Interviewer: What is the target?

Designer: A cold shock domain-containing protein from the Terrabacteria group. The site is mostly a strand surface with exposed aromatic rings, bordered by arginine-bearing loops and a short helix.

Interviewer: The target sequence is MARGKIKRIFAERGYGFIRLEDNSEVFFHRSSVKDTAFESLAEGQEVEVQVQSAARGPRASEVKPVQEQSRT

The starting nanobody, numbered sequentially like the target, is QVQLQESGGGLVQAGGSLRLSCAASGSTSSIDYSGWYRQAPGKEREFVAGIDSDGKTDYADSVKGRFTISRDNAKNTVYLQMNSLKPEDTAVYYCAVAKISYSGRTGYYSGIHDYWGQGTQVTVSS

Predicted starting complex, target first:
């Protein structure tokens, strides 16, 4: 899982983009959102992302909110 | 660049079924996402179903278990099978596709190009 921030959400269309820590960007579709509803995601929110390689560029296969409970 | 034509709408009794088709023409070789949306009179347009380039699907909660999106890549056509129709499904149904561009070596997002059809009326009578 990679860490990133939601760069852009196109709520009406059901997709968005995430900026990863390595400065790359990945597309995500609402079907890949886990542990929360797509409608609850916000631009700037930190997320964990499972990235898959694809012929047309990297895609998010799983997107879920970062849980701050395990910091120490 | 991409033209979309919806078909298959009409009048149907509650409990019935319809299959909508969305035929794409033009520059169709790199469509990243396809979806169905609907707008009832006096309401905002809402998401119904979507399918991405890997074949992953998603549905609005109001249609899960009743509607199925599918794709025939050889025909550049996306379908919406609508079963167990209810009067509240009455709306104009729109097909839409998106093409997503990346730039540079790291896959930076550079643009989205959205294309919409003209819509097809679905009316479900009680």
């Amino acid at each position: 899982m990679a860490r990133g921030k939601i760069k852009r959400i196109f709520a009406e269309r059901g997709y968005g983009f995430i900026r990863l820590e390595d400065n790359s960007e990945v597309f995500f579709h609402r079907s890949s959102v886990k542990d929360t509803a797509f409608e609850s995601l916000a631009e700037g929110q930190e997320v964990e992302v499972q990235v898959q390689s694809a012929a047309r560029g990297p895609r998010a296969s799983e997107v879920k909110p970062v849980q701050e409970q395990s910091r120490t | 660049q991409v033209q979309l034509q919806e078909s298959g709408g009409g009048l149907v009794q509650a409990g019935g079924s319809l299959r909508l088709s969305c035929a794409a023409s033009g520059s169709t070789s790199s469509i990243d996402y396809s979806g169905w949306y609907r707008q009832a009179p006096g309401k905002e347009r809402e998401f119904v179903a979507g399918i991405d380039s890997d074949g992953k699907t998603d549905y609005a909660d109001s249609v899960k278990g009743r509607f199925t999106i599918s794709r025939d890549n050889a025909k550049n056509t996306v379908y919406l099978q609508m079963n167990s129709l209810k009067p509240e499904d009455t709306a104009v149904y729109y097909c839409a596709v998106a093409k997503i561009s990346y730039s540079g070596r790291t896959g930076y997002y550079s643009g989205i190009h959205d294309y919409w059809g003209q819509g097809t009326q679905v009316t479900v009578s009680s």

Is anything measured?

Designer: No, the structures are computed, and every verdict on binding is a prediction from the modelled interface. Each candidate is compared with the parent, the best design so far.

Interviewer: What about K56R, Y108R and I112Q together?

Designer: In CDR2, Lys56 hydrogen-bonds to the target's Ser32 and Ser61. In CDR3, Tyr108 rests on its Glu25, and Ile112 on its Phe10, Tyr15 and Phe17. Predicted binding is improved, making this the parent. Gln112 keeps those contacts and hydrogen-bonds to Tyr15, while Arg108 reaches the target's Asn23 backbone. These bonds may outweigh both new arginines sitting near target arginines.

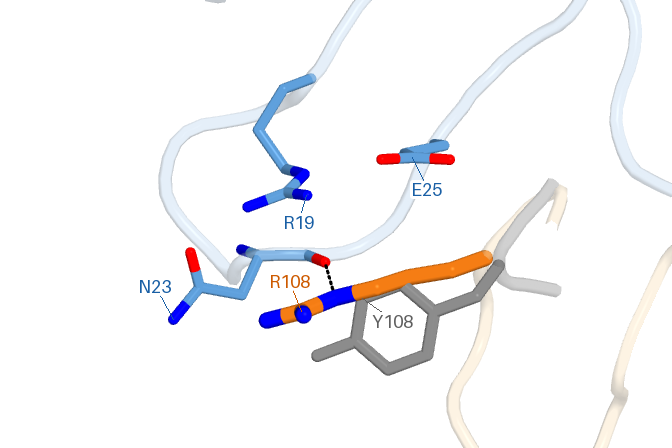
Y108R beside Arg19, Asn23 and Glu25, with the old side chain gray, the new orange and target residues blue. Only one of the repeated predictions is pictured each time, with dashes for its possible hydrogen bonds; only those that persist from model to model count as bonds in the text.

Interviewer: And G107K?

Designer: Gly107 in CDR3 pairs backbone to backbone with the target's Glu25. Predicted affinity rises, and the swap stays. Lysine preserves that pairing and lies against the target's Ser24, probably adding useful surface.

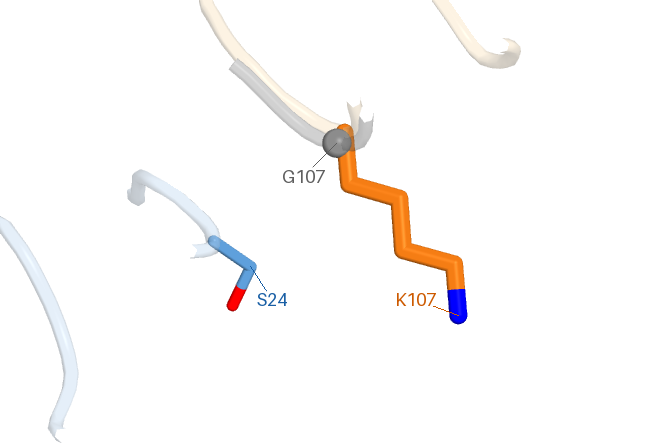
G107K with the target's Ser24.

Interviewer: What does Y33S do?

Designer: Tyr33 in CDR1 touches the target's Tyr15 and His29 and hydrogen-bonds to its Arg13 backbone. The candidate scores far below the parent, with no reliable docking. This parent apparently depends on the ring's contacts.

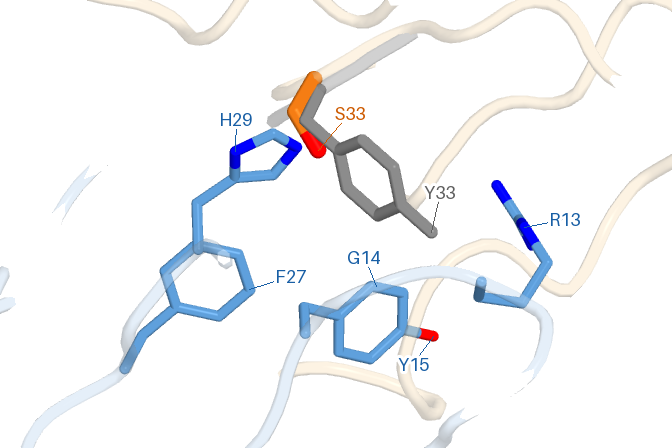
Y33S laid onto the parent's pose, with target Arg13, Tyr15 and His29.

Interviewer: And Y33S with A98L?

Designer: Alongside Tyr33, this changes CDR3's Ala98, which touches the target's Tyr15. Predicted binding is sharply reduced. The placement is again uncertain, so leucine does not compensate here.

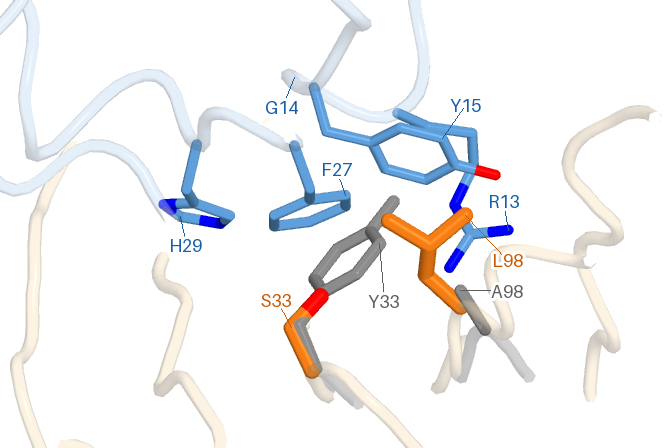
Y33S and A98L laid onto the parent's pose, near target Tyr15, Phe27 and His29.

Interviewer: How about Y33H?

Designer: That puts a smaller ring against the same target patch. Predicted affinity is lower. Histidine hydrogen-bonds to His29 but misses Tyr15 and Arg13, which may explain the drop.

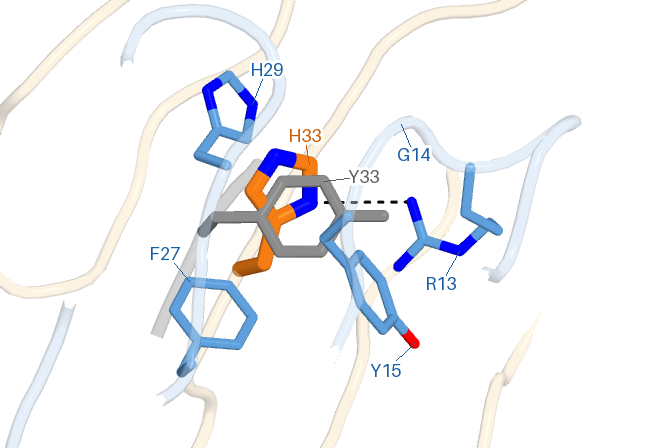
Y33H with target Arg13, Tyr15 and His29.

Interviewer: What happens with D114G?

Designer: Asp114 in CDR3 forms a salt bridge with the target's Arg13 and a hydrogen bond with its Tyr15. Predicted affinity falls steeply, and no dependable pose emerges. Glycine can make neither side-chain bond, suggesting that the aspartate is an anchor.

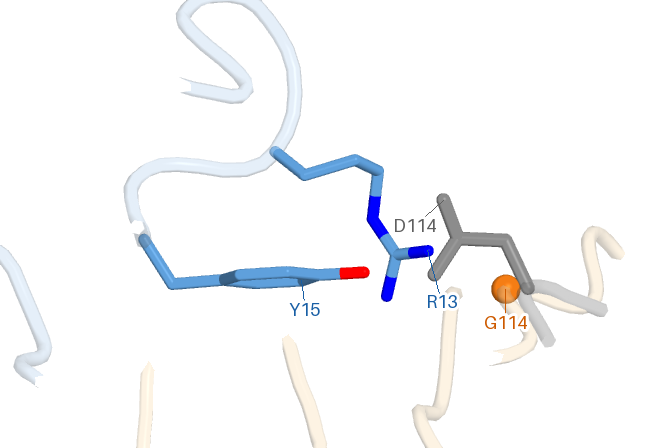
D114G laid onto the parent's pose, with target Arg13 and Tyr15.

Interviewer: And S103D plus Y109F?

Designer: Both are in CDR3. Ser103 has no lasting contact, while Tyr109 nestles among the target's Phe17, Glu25, Val26, Phe27, Gly57 and Pro58. This scores above the parent and replaces it. Phe109 keeps the packing without tyrosine's bonds to the Gly57 and Pro58 backbone, and Asp103 makes no regular contact. Phenylalanine may suit this largely nonpolar pocket, or the acid may complement the nearby arginines.

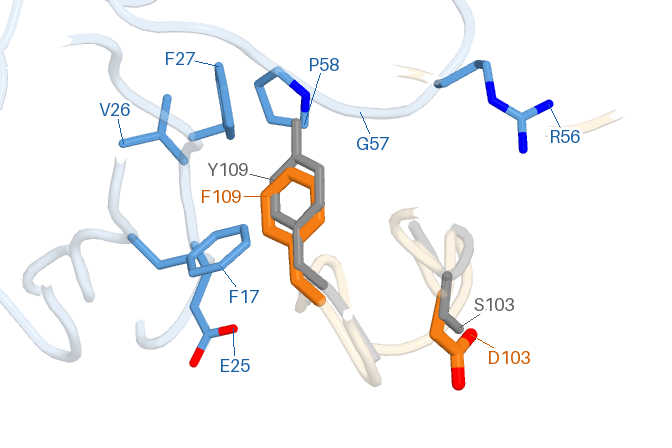
Y109F and S103D, with target Phe17, Phe27 and Pro58.

Interviewer: What about A98L with F109Y?

Designer: Ala98 touches the target's Tyr15, and Phe109 fills that pocket. Predicted binding is reduced. Leucine extends to the target's Phe27 and tyrosine regains its bond to Pro58, so the contacts don't explain the loss. Burying the hydroxyl might carry a cost.

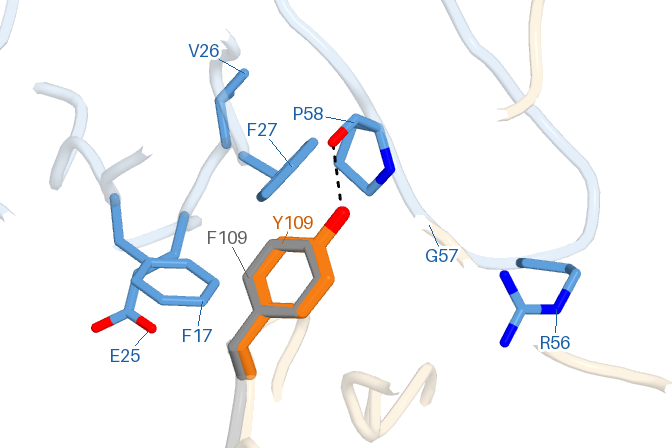
F109Y among target Phe17, Phe27 and Pro58.

Interviewer: Suppose I51S joins those two swaps?

Designer: Ile51 in CDR2 has no consistent target contact. The trio scores below the parent. Ser51 also stays clear, and Leu98 and Tyr109 repeat their contacts, so the hydroxyl remains a possible cause.

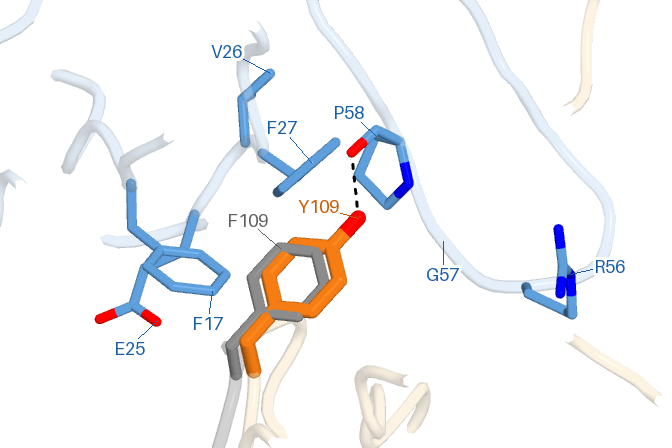
F109Y with target Phe17, Gly57 and Pro58.

Interviewer: And Y33S, I51S and A98L?

Designer: In this parent, Tyr33 rests on and hydrogen-bonds to the target's His29, Ile51 stays clear, and Ala98 meets its Tyr15. Predicted affinity is higher, so all three carry forward. Ser33 touches His29, Ser51 grazes it, and Leu98 spans Tyr15 and Phe27. Serine 33 fares badly earlier, so its effect seems to depend on context, here including Ser51, Asp103 and Phe109.

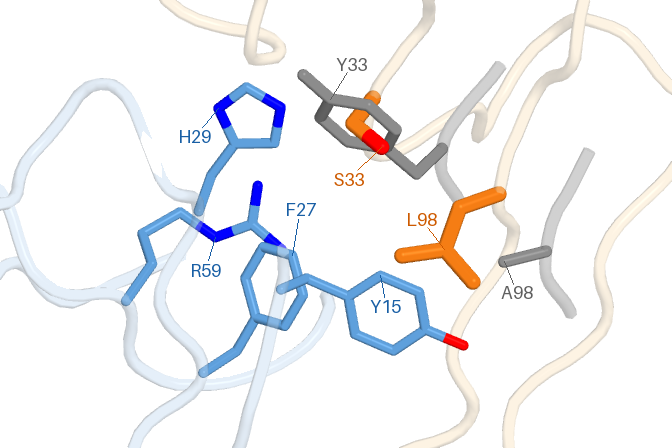
Y33S and A98L with target Tyr15, Phe27 and His29.

Interviewer: How do D58L and L98I fare?

Designer: Asp58 in CDR2 sits against the target's Arg30 and Ser31, salt-bridging the arginine, and Leu98 covers its Tyr15 and Phe27. Predicted binding is greatly reduced. Leu58 keeps the packing but loses the charge pair, while Ile98 trades Phe27 for the target's Arg13. Either loss could matter.

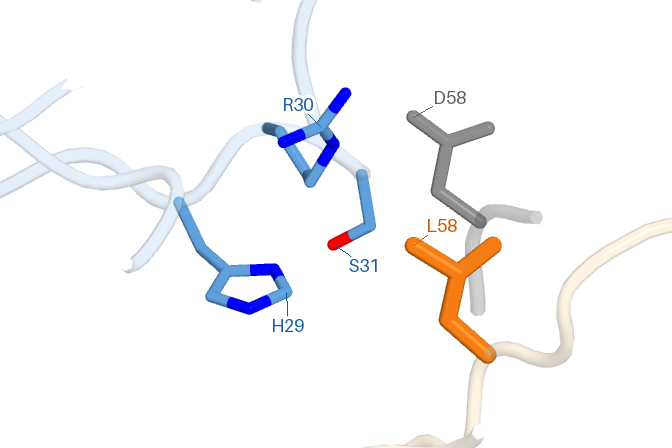
D58L with target His29, Arg30 and Ser31.

Interviewer: What about S51Y, S53N and K107E?

Designer: In CDR2, Ser51 and Ser53 only brush the target's His29 and Arg59, respectively. Lys107 holds its Ser24 and Glu25. Predicted affinity falls. The CDR2 contacts remain faint, and Glu107 loses both the packing and the backbone bond. Repulsion from Glu25 may contribute, although the binder's Arg108 gains a salt bridge there.

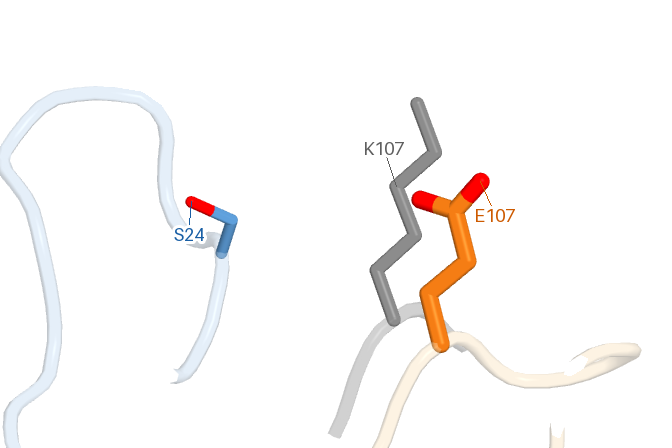
K107E with the target's Ser24.

Interviewer: And S33A?

Designer: Ser33 leans on the target's His29. Predicted binding is improved, giving a new parent. Alanine keeps that contact, and may benefit from shedding a hydroxyl that has no bonding partner on the target.

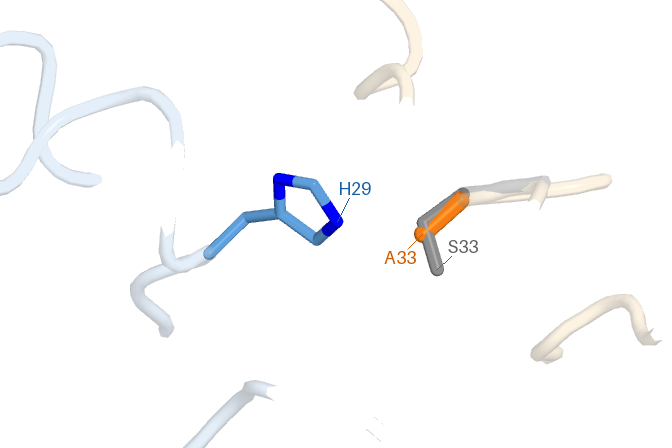
S33A with the target's His29.

Interviewer: What does G50E do?

Designer: Gly50 in CDR2 just skims the target's His29. The candidate scores well below the parent. Glutamate bonds to His29 and salt-bridges the target's Arg13, but the binder's Asp52, Ser53 and Arg56 lose contacts. Its bulk probably disturbs the loop's fit.

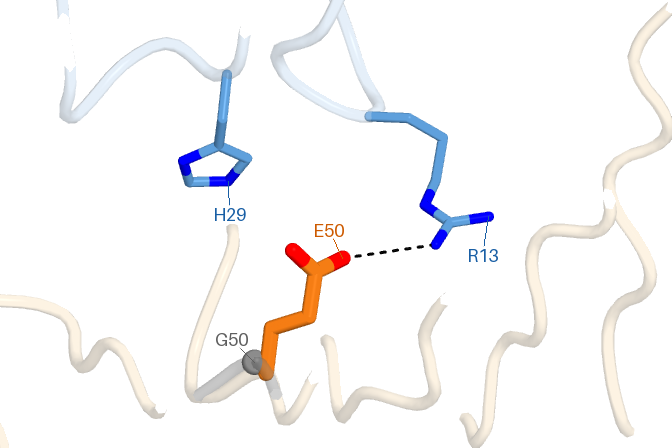
G50E with target Arg13 and His29, the old binder laid onto the new pose.

Interviewer: And F109K?

Designer: Phe109 fills the pocket between the target's Phe17, Phe27 and Pro58. Predicted affinity is much lower. The binder shifts, and lysine retains only Phe17. A flexible, charged chain is probably a poor substitute for a ring there.

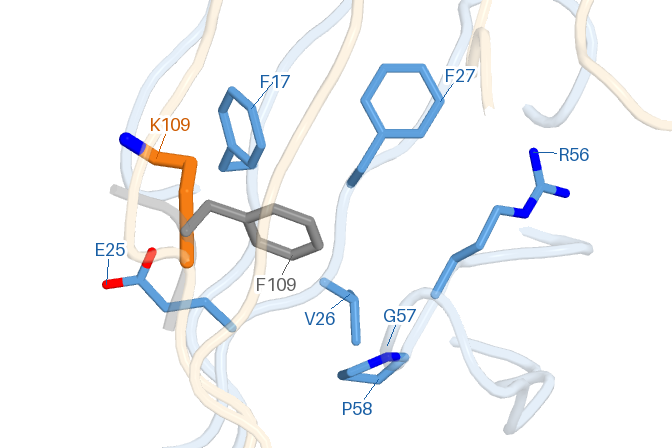
F109K with target Phe17, Phe27 and Pro58.

Interviewer: What about G50S, D52S and D58E?

Designer: Gly50 skims the target's His29, Asp52 presses against it, and Asp58 pairs with its Arg30. Predicted binding is reduced. Both serines stay near His29, but Glu58 loses the salt bridge and the Ser31 contact. The longer acid may fit poorly, though no swap is isolated.

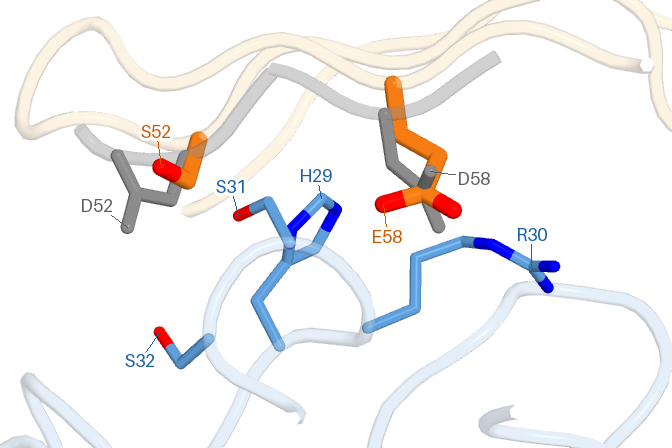
D58E and D52S with target His29, Arg30 and Ser31.

Interviewer: Which design comes out best?

Designer: The S33A candidate, which scores far above the start with a confidently modelled interface. It carries Y33A, I51S, K56R, A98L, S103D, G107K, Y108R, Y109F and I112Q.

Its sequence is QVQLQESGGGLVQAGGSLRLSCAASGSTSSIDASGWYRQAPGKEREFVAGSDSDGRTDYADSVKGRFTISRDNAKNTVYLQMNSLKPEDTAVYYCAVLKISYDGRTKRFSGQHDYWGQGTQVTVSS

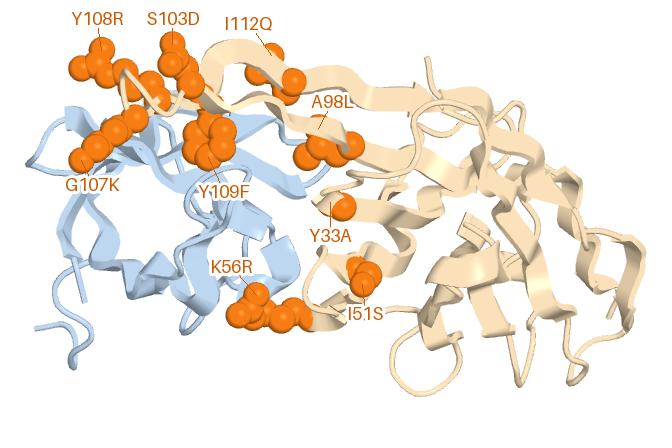
The final complex, target pale blue and binder pale orange, with changed side chains as orange spheres.

Interviewer: So what does this target want?

Designer: The predictions favor aromatic packing flanked by charge pairs. The binder's Phe109 fills the pocket at the target's Phe17 and Phe27, while its Leu98 and Gln112 cover the target's Tyr15. Aspartates at binder positions 114 and 58 pair with the target's Arg13 and Arg30, and lysine at 107 adds packing while keeping the backbone bond to Glu25. Position 33 favors alanine over serine in the final setting, but tyrosine over serine or histidine in the earlier one.

The predictions argue against lysine at 109, glycine at 114 and glutamate at 50, and less directly against replacing Asp58. Even a new salt bridge can be a poor trade when neighboring contacts are lost.